The target was a helix-turn-helix transcriptional regulator from Enterobacteriaceae, possibly represented here by a single domain. The binding site combined a helical surface, bearing both hydrophobic and polar side chains, with a short N-terminal strand. The binder was a nanobody of 123 residues, numbered sequentially along its chain rather than by an antibody convention.

Target sequence: MILDAQVNNDELLDRICQVYGFTQKIQLARHFNIAASSLQNRYTRGTVSYDFAVQCALETGASLLWLLTGQGSQYDSKPSPT

Starting nanobody sequence: QWQLVESGGGLVQAGGSLRLSCTASGFSIGPYYVGWYRQTAGNEREWVAFIDTGGNTRYADSVKGRFTISRDNAKNTVYLQMNSLKPEDTAVYYCAAAFVYEDGGPLYIELYWGQGTPVTVSS

The two are predicted to dock like this:
Amino acid sequence: MILDAQVNNDELLDRICQVYGFTQKIQLARHFNIAASSLQNRYTRGTVSYDFAVQCALETGASLLWLLTGQGSQYDSKPSPT
Amino acid sequence: QWQLVESGGGLVQAGGSLRLSCTASGFSIGPYYVGWYRQTAGNEREWVAFIDTGGNTRYADSVKGRFTISRDNAKNTVYLQMNSLKPEDTAVYYCAAAFVYEDGGPLYIELYWGQGTPVTVSS
Repeated sequence: MILDAQVNNDELLDRICQVYGFTQKIQLARHFNIAASSLQNRYTRGTVSYDFAVQCALETGASLLWLLTGQGSQYDSKPSPT
Repeated sequence: QWQLVESGGGLVQAGGSLRLSCTASGFSIGPYYVGWYRQTAGNEREWVAFIDTGGNTRYADSVKGRFTISRDNAKNTVYLQMNSLKPEDTAVYYCAAAFVYEDGGPLYIELYWGQGTPVTVSS
């Protein structure tokens, strides 16, 4: 899929929190099993956290497009094993 | 043509081990993020393990210290080594791979799921 959109890492992380129902950054670090300092570095550097986006989408069925860009529906039709 | 195929599931006694394989066909797994997930009947899919493109790994608390995810790009395969298995590990195990690429221009997204391999751990 080719998209004409820019990814903002702060917005990405906010949408990930929205999907998991987290209200605090420490909940993200706990969920992804990383140190709080590692999470803080992702916020301060602004480098897009594609690994978190992918994991959230795969884990919850949230749309990877929506997570990355805010566009489209928050949830995809789930992949079917059939 | 393009697919992920899980294998290595089966019946095993509690305390035993299994190694699951997730082999990509039609594309190279190397640039993909890969995760293992499991599902029991009537329940939501549960994350188990994750490996990024650089080989960094993360695990759910329920399997940490017992399960190891790894990749062998020469065999186009990602593994889940499951040790010290417990009856609560009984589930259908799925692998999934995702590609995300952005080079200052268009954003490319691809996502694949396997069909699952059943694992039963008897007490």

All structures and binding outcomes described here were computed, and none was measured. Each step changed the incumbent, the best design up to that point, and was judged against it.

The first step, F50R, replaced a phenylalanine in the binder's CDR2 that rested against target D51 and Q55. If the binder took on this change, the prediction ran, its engagement with the target would be impaired. No reliable pose emerged, so it could only be conjectured that a long, charged side chain fitted this position poorly.

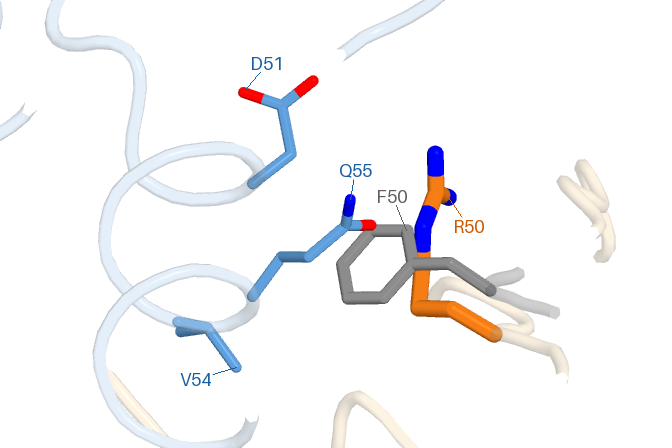
Binder change F50R beside target D51, V54 and Q55, with the old side chain in gray, the new one in orange and target residues in blue. In every panel, a dashed line is a polar contact in that particular model; the text follows the consensus of the predictions, so the two can differ.

Y33W enlarged a CDR1 tyrosine that lay against target Y50, D51 and V54. With this change, the nanobody ended up binding worse in the model. The complex could not be placed with confidence, leaving crowding by the larger ring as a possible but unconfirmed cause.

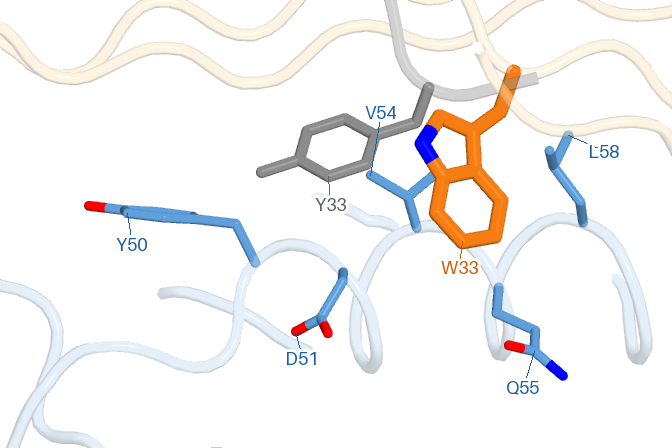
Binder change Y33W with target Y50, D51, V54, Q55 and L58.

R58V replaced a CDR2 arginine that formed a salt bridge with target D51, hydrogen-bonded to Q55 and the F32 backbone, and touched F32 and F52, although it lay near the target's like-charged R42. What followed was a predicted impairment of binding. No dependable pose was obtained, but valine presumably lacked the reach and polarity that those bonds required.

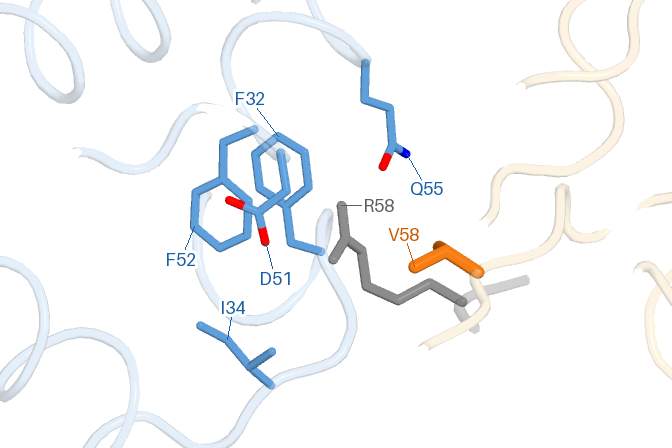
Binder change R58V with target F32, D51, F52 and Q55.

The next step paired E102A with L107I in CDR3. Binder E102 had grazed target Y50, while L107 shared a backbone hydrogen bond with target L3 and contacted L3, V7 and L68. The main finding was that the pair left the predicted interaction about as strong as before. In a shifted pose, A102 met target Y50, and I107 kept the backbone bond but packed only against V7. Gains and losses may have cancelled, and the starting design remained the incumbent.

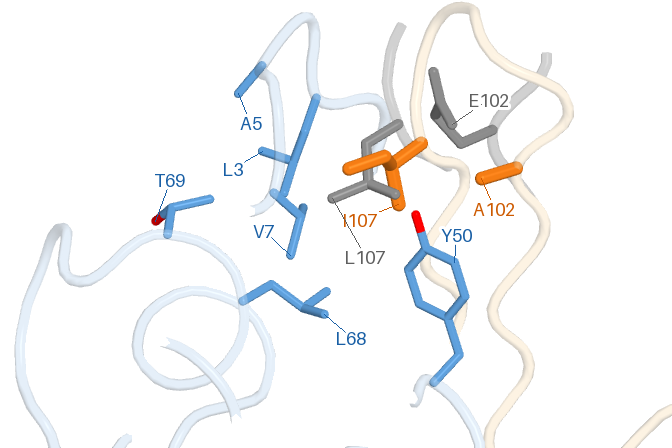
Binder changes L107I and E102A with target L3, V7, Y50 and L68.

F99R altered a CDR3 phenylalanine that had no stable contact with the target. Checked in silico, it looked like an upgrade, and it was carried forward. The arginine only brushed target V54, but the pose shifted: binder Y37 hydrogen-bonded to the backbone of target L58, binder F50 moved from target D51 to L58, and binder R58 formed a salt bridge with target E59. The benefit was probably indirect, since the new side chain's own contact did not explain it.

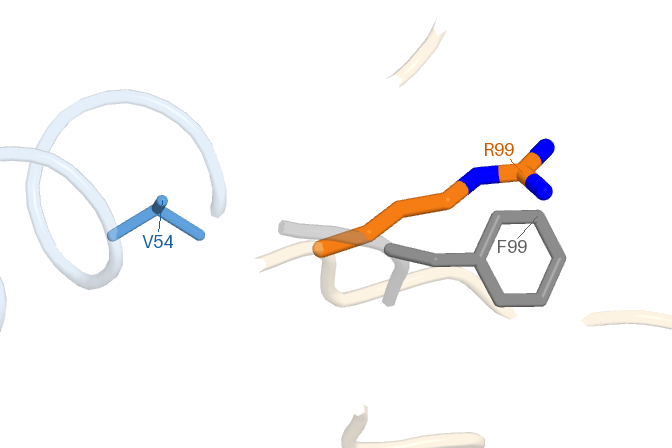
Binder change F99R with target V54.

F50N and L111K were introduced together. Binder F50 now lay against target Q55 and L58, and L111 in CDR3 skimmed target L58 and D76. Compared with the incumbent, the pair produced tighter predicted binding, and both changes were kept. N50 hydrogen-bonded to target Q55 while still contacting L58, K111 lightly touched D76, and binder Y33 gained contact with Q55 and L58. A compact polar residue may have suited the target's glutamine, although neither change could be credited alone.

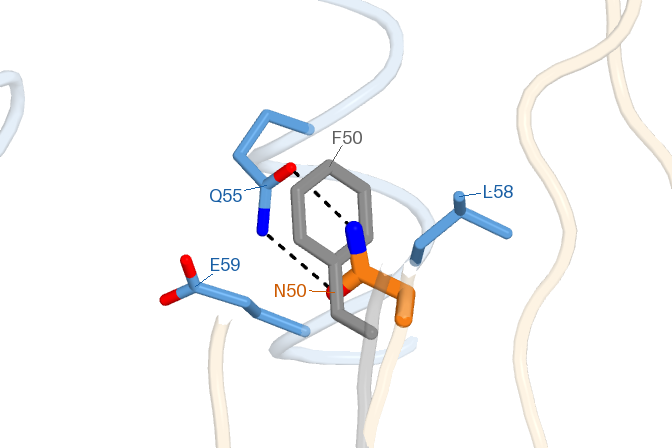
Binder change F50N with target Q55, L58 and E59.

N50S shortened the asparagine that bonded to target Q55 and touched L58. If the binder adopted serine, its engagement was expected to be preserved. Serine kept the hydrogen bond but lost target L58, which binder W47 picked up. Either small polar residue thus appeared adequate, and the incumbent retained asparagine.

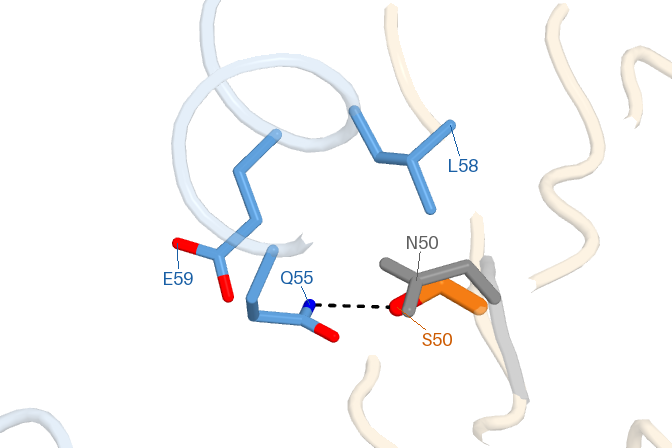
Binder change N50S with target Q55, L58 and E59.

R58L was combined with A98M. Binder R58 hydrogen-bonded to target H31, contacted Q55 and paired with E59, while A98 in CDR3 scarcely reached target V54 and L58. This variant ended up with poorer predicted binding. M98 settled against target V54, A57, L58 and L64, but the new leucine only grazed Q55 and E59. The lost polar bonds may have outweighed the added packing, though the methionine could also have been unfavorable.

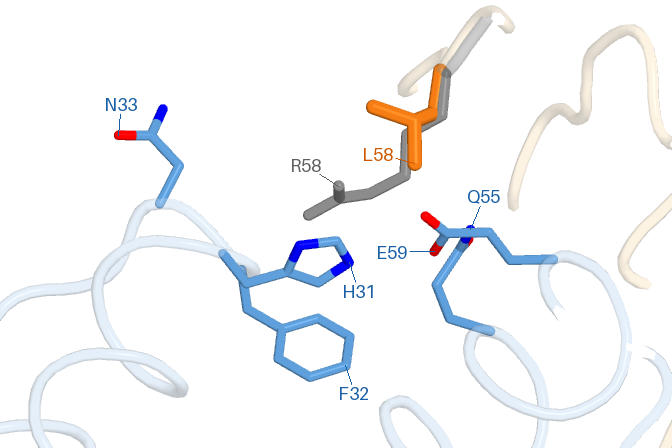
Binder change R58L with target H31, F32, Q55 and E59.

The binder was next changed by Y33K, replacing a ring that covered target D51, V54, Q55 and L58. What followed for computed binding was severe impairment. Lysine bonded to the D51 backbone and still touched the other residues, but binder N50 lost its hold on target Q55 and L58. A flexible, charged chain was probably a poor substitute for a flat ring on this partly hydrophobic patch.

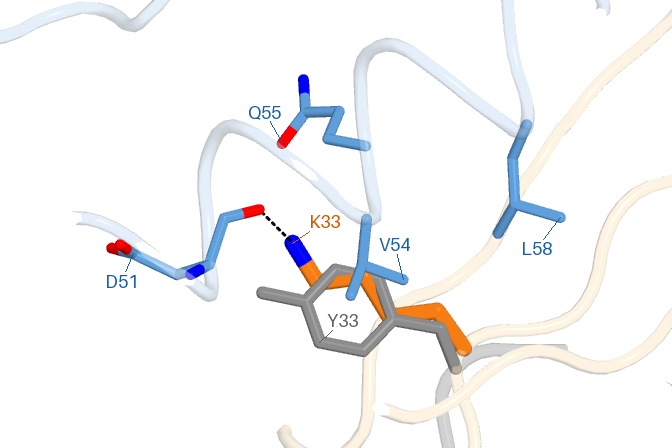
Binder change Y33K with target D51, V54, Q55 and L58.

E102F replaced a glutamate that by now both touched target Y50 and hydrogen-bonded to it. The essential result was a weaker modelled interaction. Phenylalanine maintained the contact but could not form the bond, which suggested that the bond was useful in this pose. Alanine had been tolerated earlier, alongside L107I, in a design that had no such bond to lose.

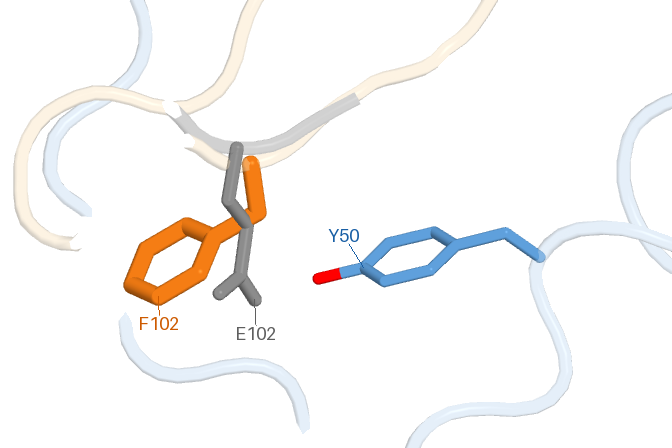
Binder change E102F with target Y50.

P106R exchanged a CDR3 proline that sat against target I2. Examined computationally, it appeared to improve the binder, and the variant became the incumbent. Arginine preserved the I2 contact and added a salt bridge with target D4, while binder L107 and I109 gained contact with target V7 and L65, respectively. Charge pairing just beyond the target's strand was the likely benefit.

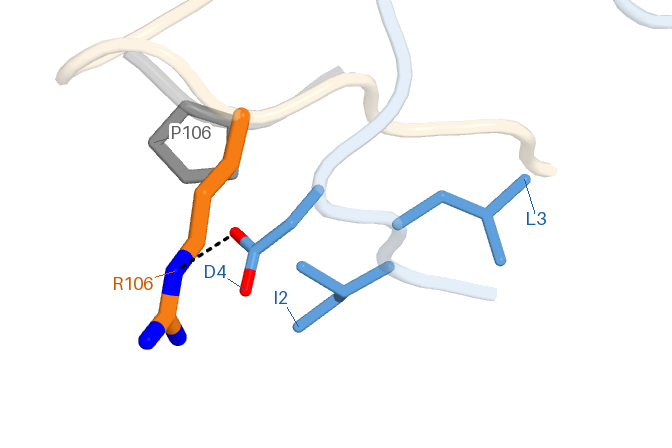
Binder change P106R with target I2, L3 and D4.

Y33V and R58T formed the next step. Binder Y33 contacted target V54, Q55 and L58, and R58 engaged the target's H31 backbone, F32, Q55 and E59. Relative to the incumbent, the pair gave looser predicted binding. Valine no longer reached Q55, and threonine offered only a hydrogen bond to E59. Both side chains may have been too short, but their effects could not be separated.

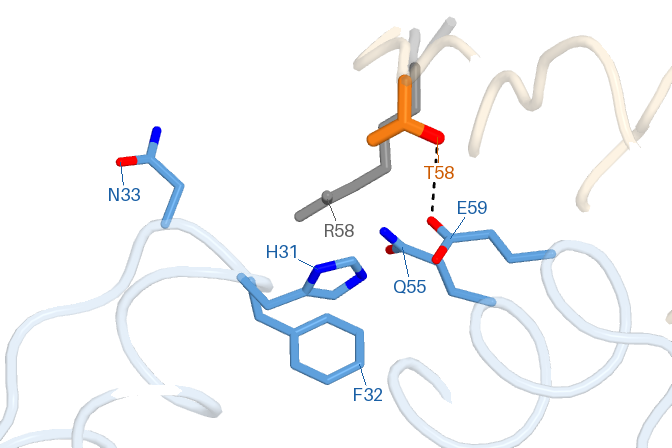
Binder change R58T with target H31, F32, Q55 and E59.

V100I lengthened a CDR3 valine nestled among target Y50, V54, L64 and L68. If the binder took on isoleucine, its engagement was predicted to suffer. The new residue touched the same neighbors, so its own contacts gave no explanation. Binder L107 and I109 lost target V7 and L65, however, hinting that the extra bulk disturbed the loop.

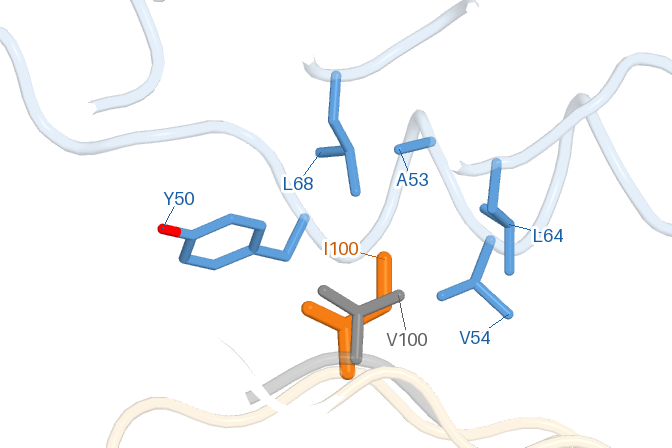
Binder change V100I with target Y50, V54, L64 and L68.

I109F replaced a CDR3 isoleucine that shared a backbone hydrogen bond with target M1 and lay among target L64, L65 and L68. The nanobody ended up binding far worse in the prediction. Phenylalanine retained these contacts and also pressed against target M1 and L3, so lost packing at this position was not the explanation. The rigid ring may instead have fitted the leucine cluster badly.

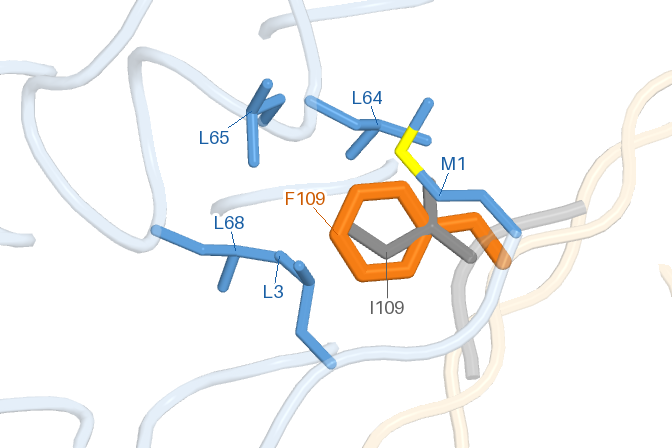
Binder change I109F with target M1, L3, L64, L65 and L68.

The binder was then changed by R106G and I109V, affecting the arginine that engaged target I2 and D4 and the isoleucine in the target's leucine cluster. A large predicted loss of binding followed. Glycine only brushed target L3, and valine kept L64 but lost L65, L68 and the backbone bond to M1. Reduced packing, the missing salt bridge and a more flexible loop could all have contributed.

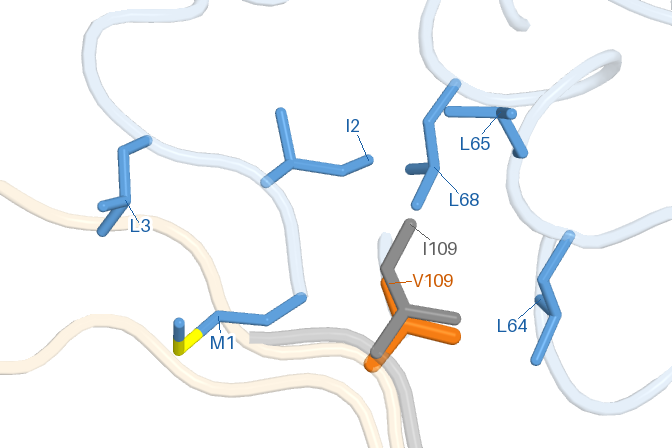
Binder change I109V with target M1, L64, L65 and L68.

R106K with I109D revisited the same positions, which faced target I2 and D4 and the leucine cluster, respectively. The central point was that the pair greatly weakened the computed interaction. No trustworthy pose was found. Because lysine conserved the positive charge, placing aspartate among leucines seemed the likelier cause, although that change was not tested alone.

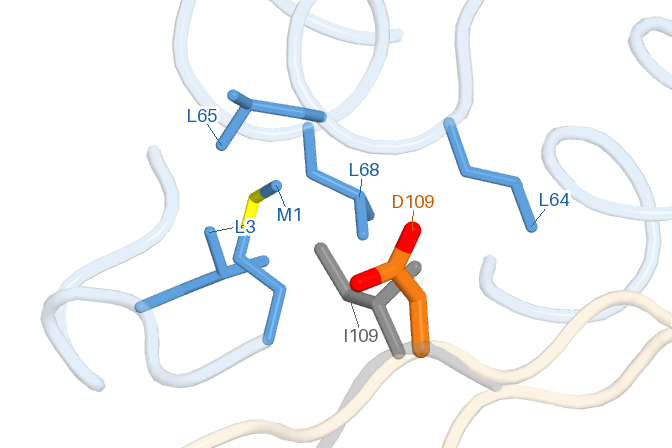
Binder change I109D with target M1, L3, L64, L65 and L68.

L107F enlarged the leucine that paired through its backbone with target L3 and contacted L3, V7, Y50 and L68. Assessed in silico, it looked like a downgrade. Phenylalanine held these contacts and extended to target A5 and T69. The wider footprint did not account for the result, and the ring's shape may have suited this surface less well than an aliphatic chain.

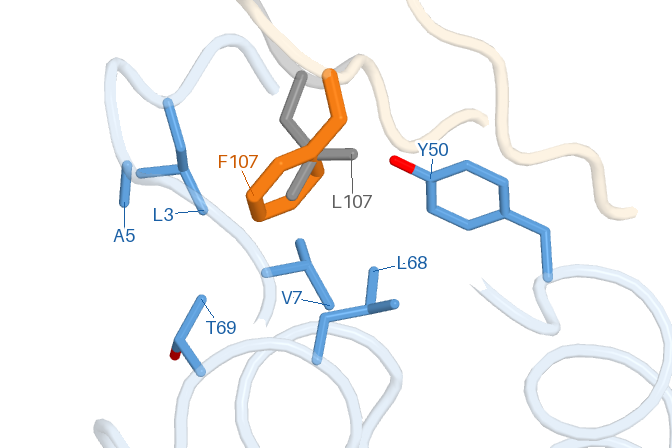
Binder change L107F with target L3, A5, V7, Y50, L68 and T69.

L107K placed a charge where the same leucine met target L3, V7, Y50 and L68. Compared with the incumbent, it produced much looser predicted binding. The backbone bond survived, but contact with target Y50 and L68 disappeared, as did the salt bridge between binder R106 and target D4. The largely hydrophobic surroundings probably disfavored lysine and unsettled the adjacent loop.

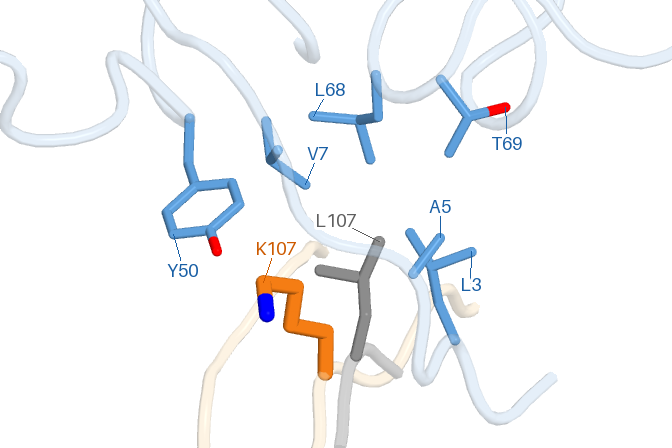
Binder change L107K with target L3, V7, Y50 and L68.

The best design of the series carried F50N, F99R, P106R and L111K, and it was predicted to bind far better than the starting nanobody. Its interface was modelled with confidence and included a salt bridge between binder K111 and target D76.

Final nanobody sequence: QWQLVESGGGLVQAGGSLRLSCTASGFSIGPYYVGWYRQTAGNEREWVANIDTGGNTRYADSVKGRFTISRDNAKNTVYLQMNSLKPEDTAVYYCAAARVYEDGGRLYIEKYWGQGTPVTVSS

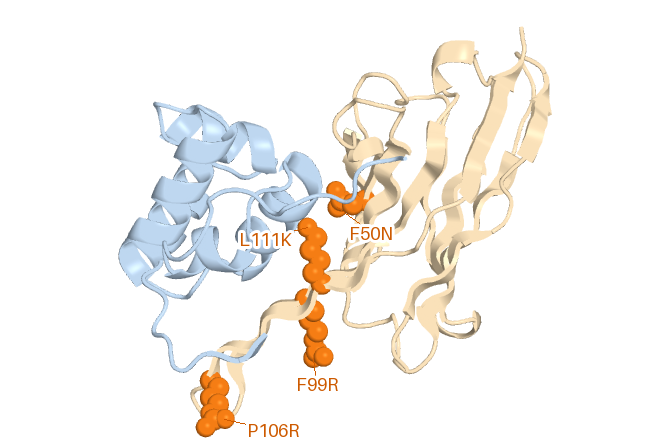
The whole final complex, with the target in pale blue, the binder in pale orange and side chains that differ from the start as orange spheres.

Overall, the predictions favored a CDR3 that paired its backbone with target M1 and L3 and presented closely fitting aliphatic side chains to the hydrophobic surface around target L64 and L68. These were valine at binder position 100, leucine at 107 and isoleucine at 109. Around this core, they favored binder R106 opposite target D4, E102 against target Y50 and R58 reaching target H31 and E59, with R99 apparently acting indirectly. The helix bearing target V54, Q55 and L58 was best matched by tyrosine at binder position 33 and a small polar residue at 50, the latter in designs that also carried K111. The predictions argued against extra bulk at binder positions 33, 100, 107 and 109, even where it added contacts, and against shortening R58. They also disfavored arginine at 50, phenylalanine at 102, lysine at 33 or 107 and, probably, a charge at 109.